# Designing a minibinder for dethiobiotin synthetase BioD

A protein surface that mixes charges, hydrophobic side chains and exposed backbone poses a chemical problem: a binder must cover the nonpolar groups while replacing the hydrogen bonds that polar groups lose with their water. Here that surface belongs to the ATP-dependent dethiobiotin synthetase BioD of Brucella melitensis biotype 2, and the binder has 93 residues.

Target sequence: MNSRLIVTGTDTGIGKTVFSAALCHALGAVYWKPVQSGLEEETDSEIVARLAQASPQRILPEAWRLNTPASPHLSARLDGVEIRPEEMHIPATSLPLVIEGAGGLLVPLNDKTLFADLFAIWRIPAILCARAALGTINHTLLSLEAMRSRDIPVLGVAFIGEANEDTETTIAHLGRVKRLGRLPLLDDLSPEKLHHSFARNFHIDDFAGVAR

Starting binder: DELLAIALILEFPDNPDEQVDIHFLDAPDGKVNVMIPQPVVVKKGKKKPKTAYRSKQALVPADETITVKLTLDGDKLSAVITNADGKELAKLS

Modelled complex:
């Protein structure tokens, strides 16, 4: 009925949060960041609220808020806690839902569980965000293998950054994955520019009601 | 047919940096999901302002009048959700 989508990535700092904000705006979706590591600066939920121009009710509370901007496992340890993935339940809702992971696909949540292992349990279609930069082919193909070995449904790859048609085409072909589009880097990142850029570079039908 | 999301934002005059957002989300099968943040644990003697917390959720019938009783004990927030007859529908702690 209403789609639930995971946004994950090949690495940290590649633009997942900006992409998530654009997607949330385009779908009218609620947003959930299950694990936030780092609270001194603007959190990912706060970035999405601002860039998607989302009312407070569209930004769902995180399952874990951890002080240190590090991998979830390390940040939790520094806070003196252990993340319990069995307690991380997808918010039950009929509304469209965008779920953003933390760091790269295989980031550890604790001594036993990677975030990818949780995605495998959830089995929600996932968008893999990747840079369109040098070296991206290897990292993107490795991430796709890790997703497929866990039976994580892959909706496609969303590229972030400057255009590299050869790299993007190579990944789509060799990875046997749909190229959803590319979000360019924006000089003056405003909500309006972001929403316009997403509408120009992506087909919303690829995200709404595409996966059964 | 109409999908609903509501947030109640609670602010604490004595702790202006603290805010509790309670979400009510349309959920399948005639339910509403009530999402409530877990308490923020501040370790004594540490200068860190916040610790890890978990949000909890409870599915309640959409066609009933409910009462949500929030209890804040120090930095521990809990909730009890009851129907009009006083029957406990959910407890979040």
């Amino acid at each position: 009925m209403n789609s639930r989508l995971i946004v994950t990535g090949t690495d940290t700092g590649i633009g997942k949060t900006v992409f998530s904000a654009a997607l949330c705006h385009a779908l009218g979706a609620v947003y959930w960041k299950p694990v936030q590591s780092g609270l001194e600066e603007e959190t990912d939920s706060e970035i999405v609220a601002r860039l998607a121009q989302a009312s407070p009710q569209r930004i769902l509370p995180e399952a874990w808020r951890l002080n240190t901007p590090a991998s979830p496992h390390l940040s939790a340890r520094l806070d003196g806690v252990e993340i319990r993935p069995e307690e991380m339940h997808i918010p039950a809702t009929s509304l469209p839902l965008v779920i953003e992971g933390a760091g790269g696909l295989l980031v550890p949540l604790n001594d036993k569980t990677l975030f990818a292992d949780l995605f495998a349990i959830w089995r929600i279609p996932a968008i893999l965000c990747a840079r369109a930069a040098l070296g991206t082919i290897n990292h993107t193909l490795l991430s796709l293998e890790a997703m497929r070995s866990r039976d994580i449904p892959v909706l496609g790859v969303a590229f972030i950054g400057e255009a590299n048609e050869d790299t993007e085409t190579t990944i789509a072909h060799l990875g046997r994955v749909k190229r959803l589009g590319r979000l360019p880097l924006l000089d003056d990142l405003s909500p309006e520019k972001l929403h316009h850029s997403f509408a120009r570079n992506f087909h919303i039908d690829d995200f709404a009601g595409v996966a059964r | 047919d109409e999908l609903l999301a509501i947030a109640l934002i609670l602010e604490f005059p004595d702790n202006p940096d603290e805010q509790v957002d309670i979400h009510f989300l349309d959920a399948p099968d005639g339910k509403v999901n009530v999402m409530i943040p877990q308490p923020v644990v501040v370790k004594k003697g540490k200068k860190k302002p916040k610790t890890a917390y978990r949000s909890k959720q409870a599915l309640v019938p959409a066609d009933e009048t409910i009462t949500v009783k929030l209890t804040l004990d120090g930095d521990k927030l809990s909730a009890v959700i009851t129907n009009a007859d006083g029957k406990e529908l959910a407890k979040l702690s």

All structures and outcomes here are computed predictions, so experiments might show otherwise. Each trial mutates the parent sequence, meaning the best design so far.

## Trial 1: Q38M, Y53F, L59Y

Binder Tyr53 hydrogen-bonds to target Arg65, binder Leu59 rests on target Ala92, and binder Gln38 has no lasting contact. With all three mutations, the binder is predicted to bind far more strongly, and it becomes the parent sequence.

Phe53 lies against target Pro61, Glu62 and Arg65, pairing backbones with Arg65. Binder Tyr59 adds a hydrogen bond to the target's Ala92 backbone, while binder Met38 stays unengaged. Broader packing and backbone bonding may share the credit.

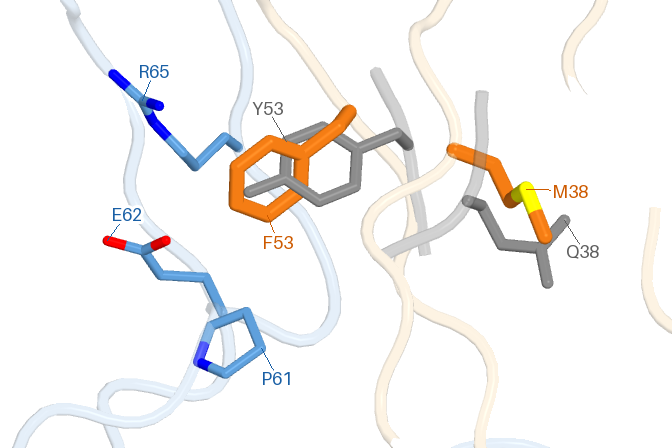
Y53F and Q38M with target Pro61, Glu62 and Arg65, showing old side chains in gray, new ones in orange and target residues in blue. These views use one predicted model apiece and draw its polar contacts as dashes; the discussion ignores those that don't recur across predictions.

## Trial 2: A5M, A7P, K31Y

Of these binder residues, only Ala5 steadily touches the target, at Gln57. When the mutations are modeled, the complex is essentially unaffected, and the parent sequence stays.

Met5 additionally reaches target Pro56, while binder Pro7 and Tyr31 find no partner. The extra contact may be minor or offset elsewhere.

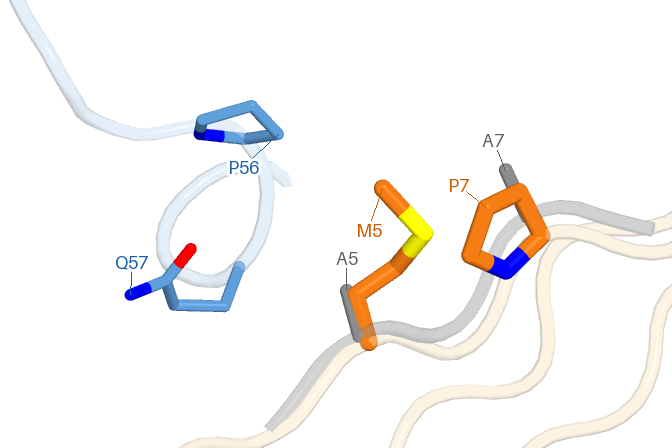
A5M and A7P with target Pro56 and Gln57.

## Trial 3: L4D, M35Y, R54F

Binder Leu4 grazes target Gln57, and binder Met35 covers target Leu60, Pro61 and Pro91. Binder Arg54 meets target Trp64 and forms a salt bridge with Glu87. The mutant complex is predicted to be far looser, so it is dropped.

Asp4 remains marginal, Tyr35 loses target Leu60, and Phe54 keeps target Trp64 without the salt bridge. The aromatic rings apparently surrender contacts without replacing them.

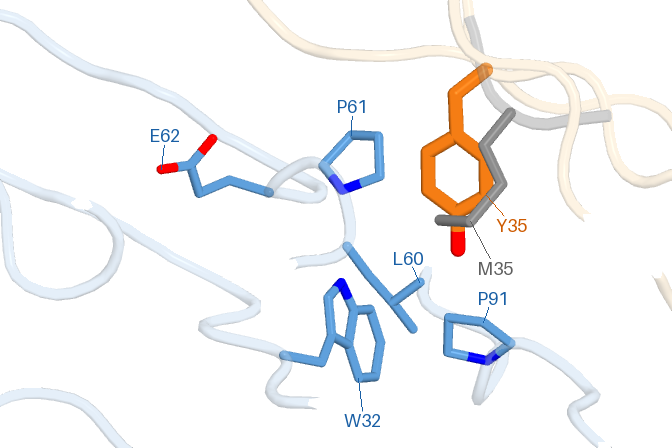
M35Y with target Leu60, Pro61 and Pro91.

## Trial 4: H23L, D26L, N33K

Binder His23 hydrogen-bonds to the target backbone at Pro56 and Ile59. Binder Asp26 bonds to target Thr93 and Ser94, and binder Asn33 skims target Pro91 and Ala92. Following these mutations, predicted binding is severely impaired, and the parent sequence stays.

The variant cannot be placed reliably. Leucine side chains cannot form hydrogen bonds, which may contribute.

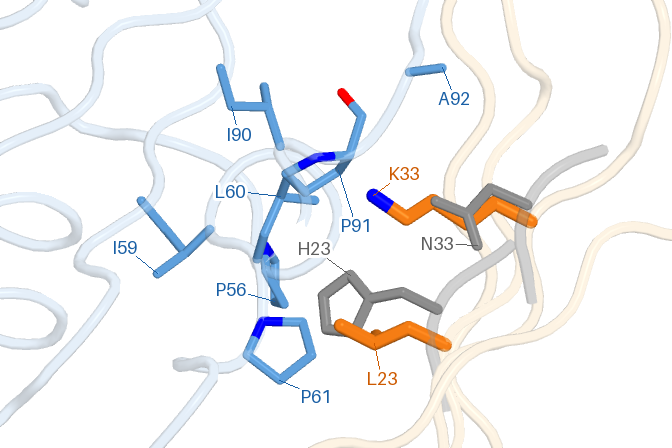
H23L and N33K, overlaid on the earlier design's pose, with target Pro56, Ile59, Pro91 and Ala92.

## Trial 5: L4I, D26Y, S55N

Binder Leu4 grazes target Gln57, binder Asp26 bonds to target Thr93 and Ser94, and binder Ser55 bonds to the target backbone at Glu62 and Ala63. Once mutated, the binder is expected to grip about as tightly as the parent sequence, which is retained.

Ile4 settles against target Gln57 and Leu95, but binder Tyr26 loses its position's hydrogen bonds, and Asn55 loses the bond to target Glu62. Gains and losses plausibly cancel.

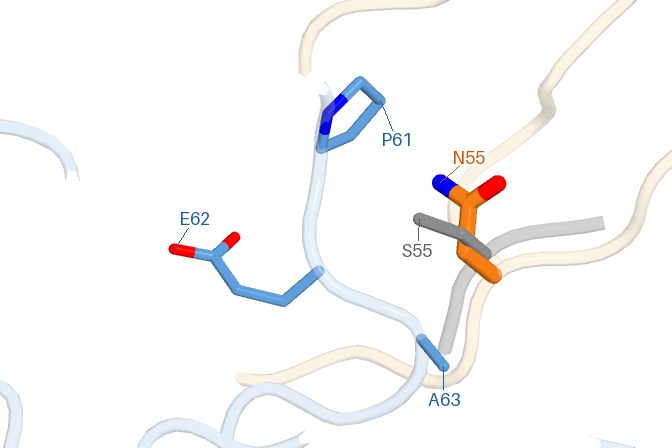
S55N with target Pro61, Glu62 and Ala63.

## Trial 6: A7P, E18Q, R54I

Binder Ala7 and Glu18 lack persistent contacts, while Arg54 engages target Trp64 and Glu87. Predicted affinity improves, and all three mutations carry forward.

Ile54 gives up the salt bridge but spans target Trp64 and Val81, and binder Val40 also reaches Val81. Binder Pro7 and Gln18 remain unengaged. A compact hydrophobic cluster may be worth more here than the charge pair.

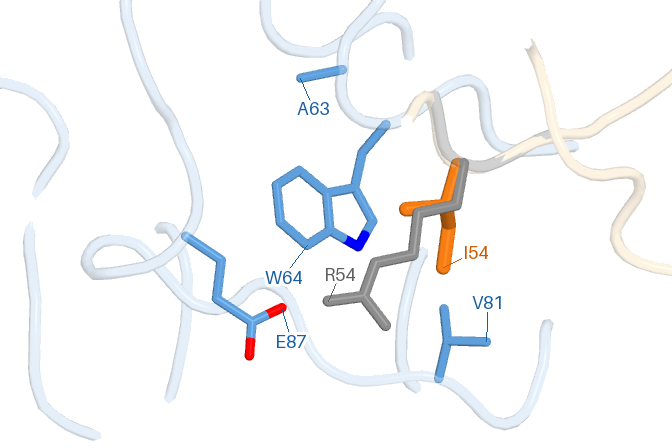
R54I with target Ala63, Trp64, Val81 and Glu87.

## Trial 7: L25F, V42I, Q57N

Binder Leu25 touches target Leu60 and Thr93, and binder Val42 meets target Asp79. Binder Gln57 touches target Pro91 and bonds to the His89 backbone. This variant is predicted to bind more strongly and becomes the parent sequence.

Phe25 spreads across target Gln57, Ile59, Leu60 and Pro61. Binder Ile42 retains target Asp79, binder Asn57 disengages, and binder Lys56 gains a salt bridge to target Glu87. The broad ring and new charge pair probably outweigh the losses.

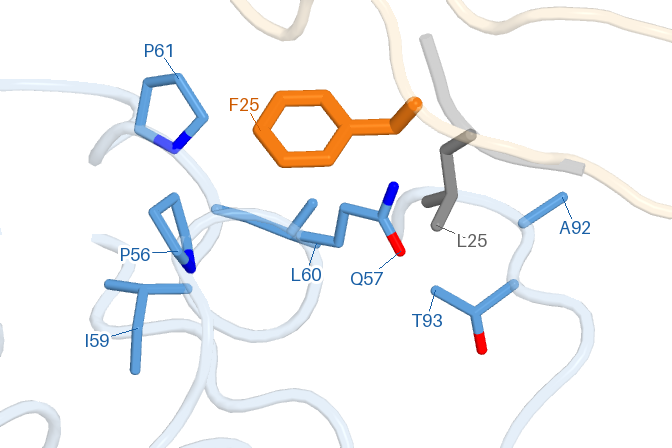
L25F with target Gln57, Ile59, Leu60, Pro61 and Thr93.

## Trial 8: F25M, A27S, F53Q

Binder Phe25 covers the patch around target Leu60, binder Ala27 bonds through its backbone to target Ser94, and binder Phe53 lies along target Arg65. When the mutations are modeled, the complex is greatly destabilized, and none is kept.

Met25 touches target Leu60, Pro91 and Thr93, leaving Gln57, Ile59 and Pro61. Binder Ser27 loses the hydrogen bond, while Gln53 preserves its position's contacts. Reduced aromatic packing is a plausible cause.

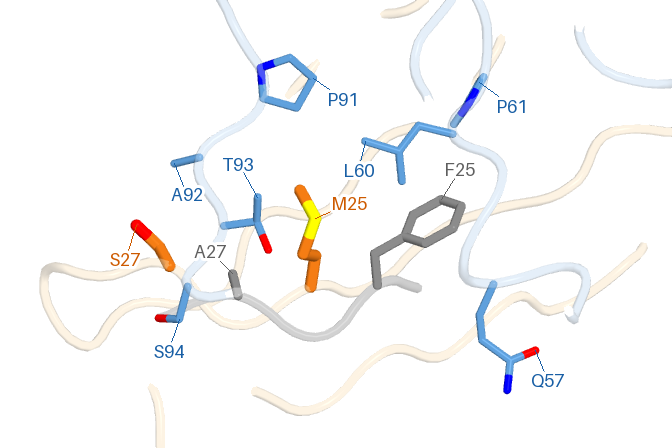
F25M and A27S with target Gln57, Leu60, Pro61, Thr93 and Ser94.

## Trial 9: N33Q, I42R, I54N

Binder Asn33 skims target Pro91 and Ala92, binder Ile42 meets target Asp79, and binder Ile54 spans target Trp64 and Val81. The mutant complex is predicted to be looser, so the parent sequence stays.

The pose shifts. Binder Gln33 and Asn54 gain hydrogen bonds to target backbone, but Asn54 loses target Val81, and Arg42 forms no salt bridge with target Asp79. The polar gains seem not to repay the lost packing.

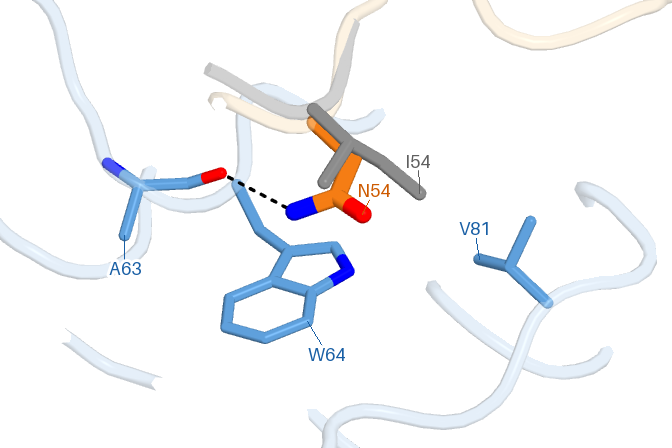
I54N with target Ala63, Trp64 and Val81.

## Trial 10: D26E, F53Q, I54Q

Binder Asp26 now only brushes target Ala92 through Ser94. Binder Phe53 lies along target Arg65, and Ile54 against target Trp64 and Val81. Following these mutations, computed binding is impaired, and they are discarded.

Glu26 hydrogen-bonds to target Thr93 and Ser94, and Gln53 to target Arg65. However, Gln54 misses target Val81, and binder Lys56 loses its salt bridge. The new bonds may do little more than replace those to water.

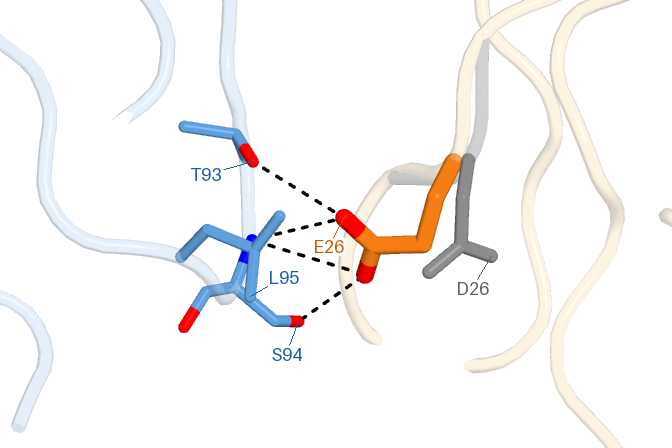
D26E with target Thr93, Ser94 and Leu95.

## Trial 11: K50H, T51Y, I54M

Binder Lys50 and Thr51 contact target Asn67, while binder Ile54 spans target Trp64 and Val81. Predicted affinity falls sharply, and the parent sequence stays.

His50 scarcely reaches target Asn67, though binder Tyr51 keeps its backbone bond there. Met54 misses target Val81, and the salt bridge from binder Lys56 disappears. Methionine is hydrophobic too, so shape may matter at position 54.

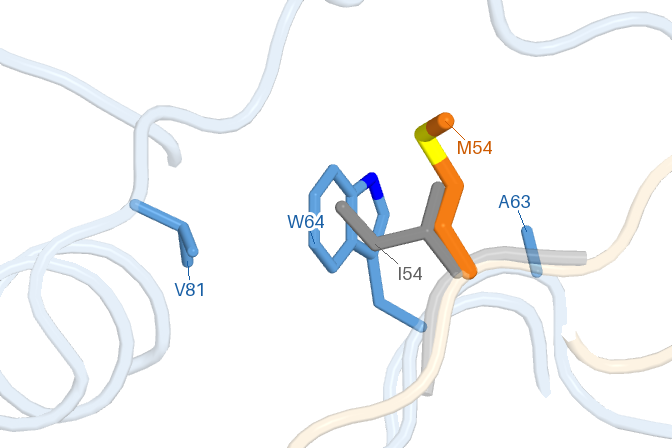
I54M with target Ala63, Trp64 and Val81.

## Trial 12: I42V, A52G, Y59D

Binder Ile42 and Ala52 touch target Asp79, and binder Tyr59 bonds to target Ala92. Once mutated, the binder is expected to grip far more loosely, and it is set aside.

No dependable pose emerges. Valine served at position 42 earlier, so suspicion falls on glycine, which can loosen a strand, and aspartate, which lacks tyrosine's ring and reach.

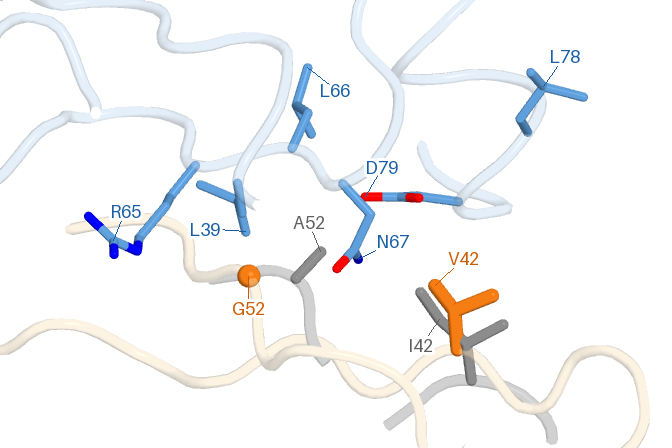
A52G and I42V with target Arg65, Asn67, Leu78 and Asp79.

## Trial 13: A52H, I54G, S55N

Binder Ala52 touches target Asp79, Ile54 touches target Trp64 and Val81, and Ser55 bonds to target Glu62 and Ala63. This variant is predicted to bind far more weakly and is not kept.

The binder shifts, bringing His52 against target Glu62 and Arg65. Binder Gly54 and Asn55 bond to target backbone, but binder Val40 and Ile42 lose their contacts. Removing the side chain at position 54 probably helps dismantle the hydrophobic cluster.

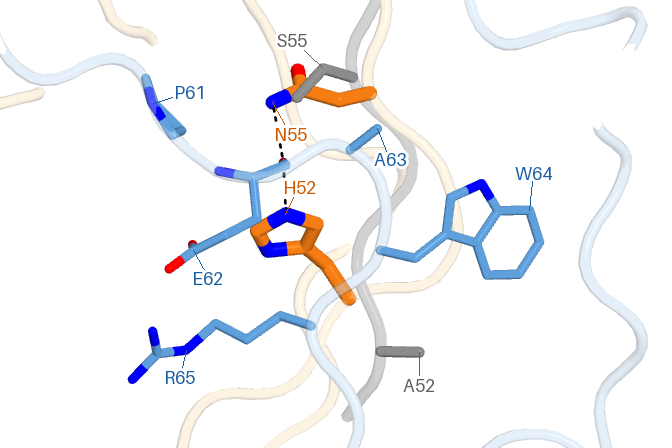
A52H and S55N with target Glu62, Ala63 and Arg65, the old binder superimposed on the new pose.

## Trial 14: A27F, F53K, Y59N

Binder Ala27, Phe53 and Tyr59 engage target Ser94, Arg65 and Ala92, respectively. When the mutations are modeled, the complex is strongly destabilized, and the parent sequence stays.

The pose is too uncertain to assign contacts. Lysine may repel target Arg65, and losing both aromatic rings could cost packing.

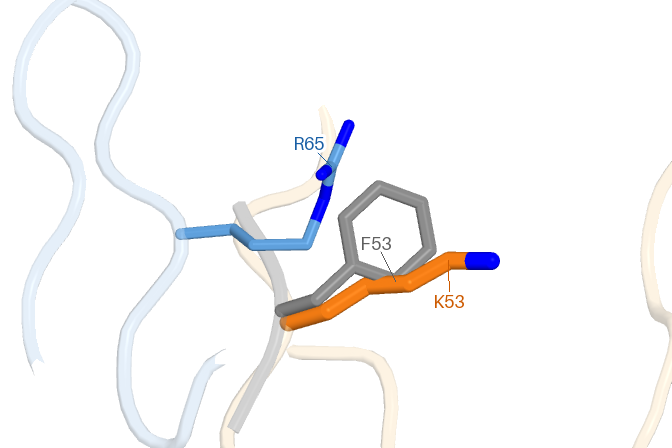
F53K with target Arg65.

## Trial 15: E2D, P28I, M35E

Binder Glu2 has no regular partner, Pro28 rests on target Ala92 and Thr93, and Met35 touches target Pro61. The mutant complex is predicted to be much looser, so it is dropped.

Its geometry is uncertain, and contacts cannot explain the result. Burying glutamate against target Pro61 could be costly, as could losing the binder proline's rigidity.

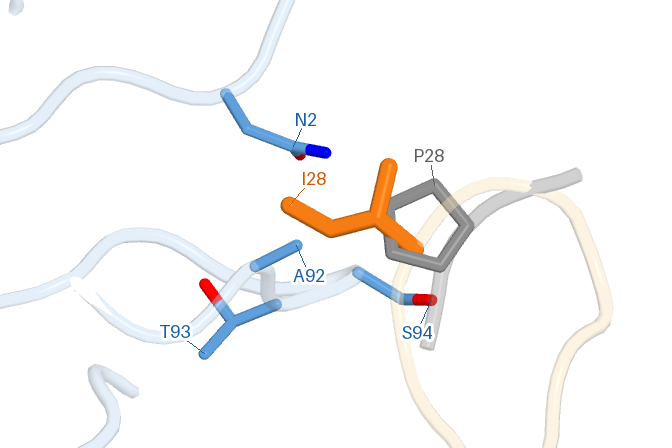
P28I, overlaid on the earlier design's pose, with target Ala92, Thr93 and Ser94.

## The resulting design and what the target favors

The best design comes from trial 7 and carries A7P, E18Q, L25F, Q38M, V42I, Y53F, R54I, Q57N and L59Y. It is predicted to bind far better than the start, with a confidently modeled interface.

Final binder: DELLAIPLILEFPDNPDQQVDIHFFDAPDGKVNVMIPMPVVIKKGKKKPKTAFISKNAYVPADETITVKLTLDGDKLSAVITNADGKELAKLS

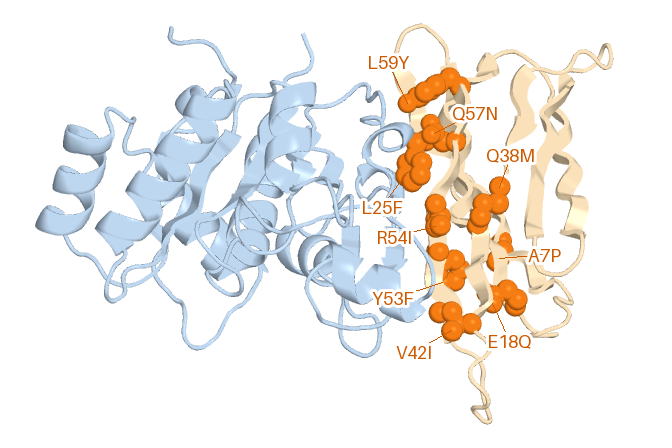
The final complex, with the target pale blue, the binder pale orange and side chains that differ from the start as orange spheres.

The predictions favor a binder strand that pairs with the backbone of target Arg65 and Ala63 through positions 53 and 55, supported by hydrophobic packing. They prefer phenylalanine at 53 along target Arg65, isoleucine at 54 across target Trp64 and Val81, and phenylalanine at 25 over target Leu60 and Pro61. Binder Tyr59 offers a ring and hydrogen bond to target Ala92, and binder Lys56 complements target Glu87. Binder His23, Pro28 and Met35 appear worth preserving.

Because mutations come in groups, each preference is an inference. The predictions disfavor glycine in the pairing strand, charged residues at 35, 53 or 59, and trading well-fitted nonpolar side chains for extra hydrogen bonds.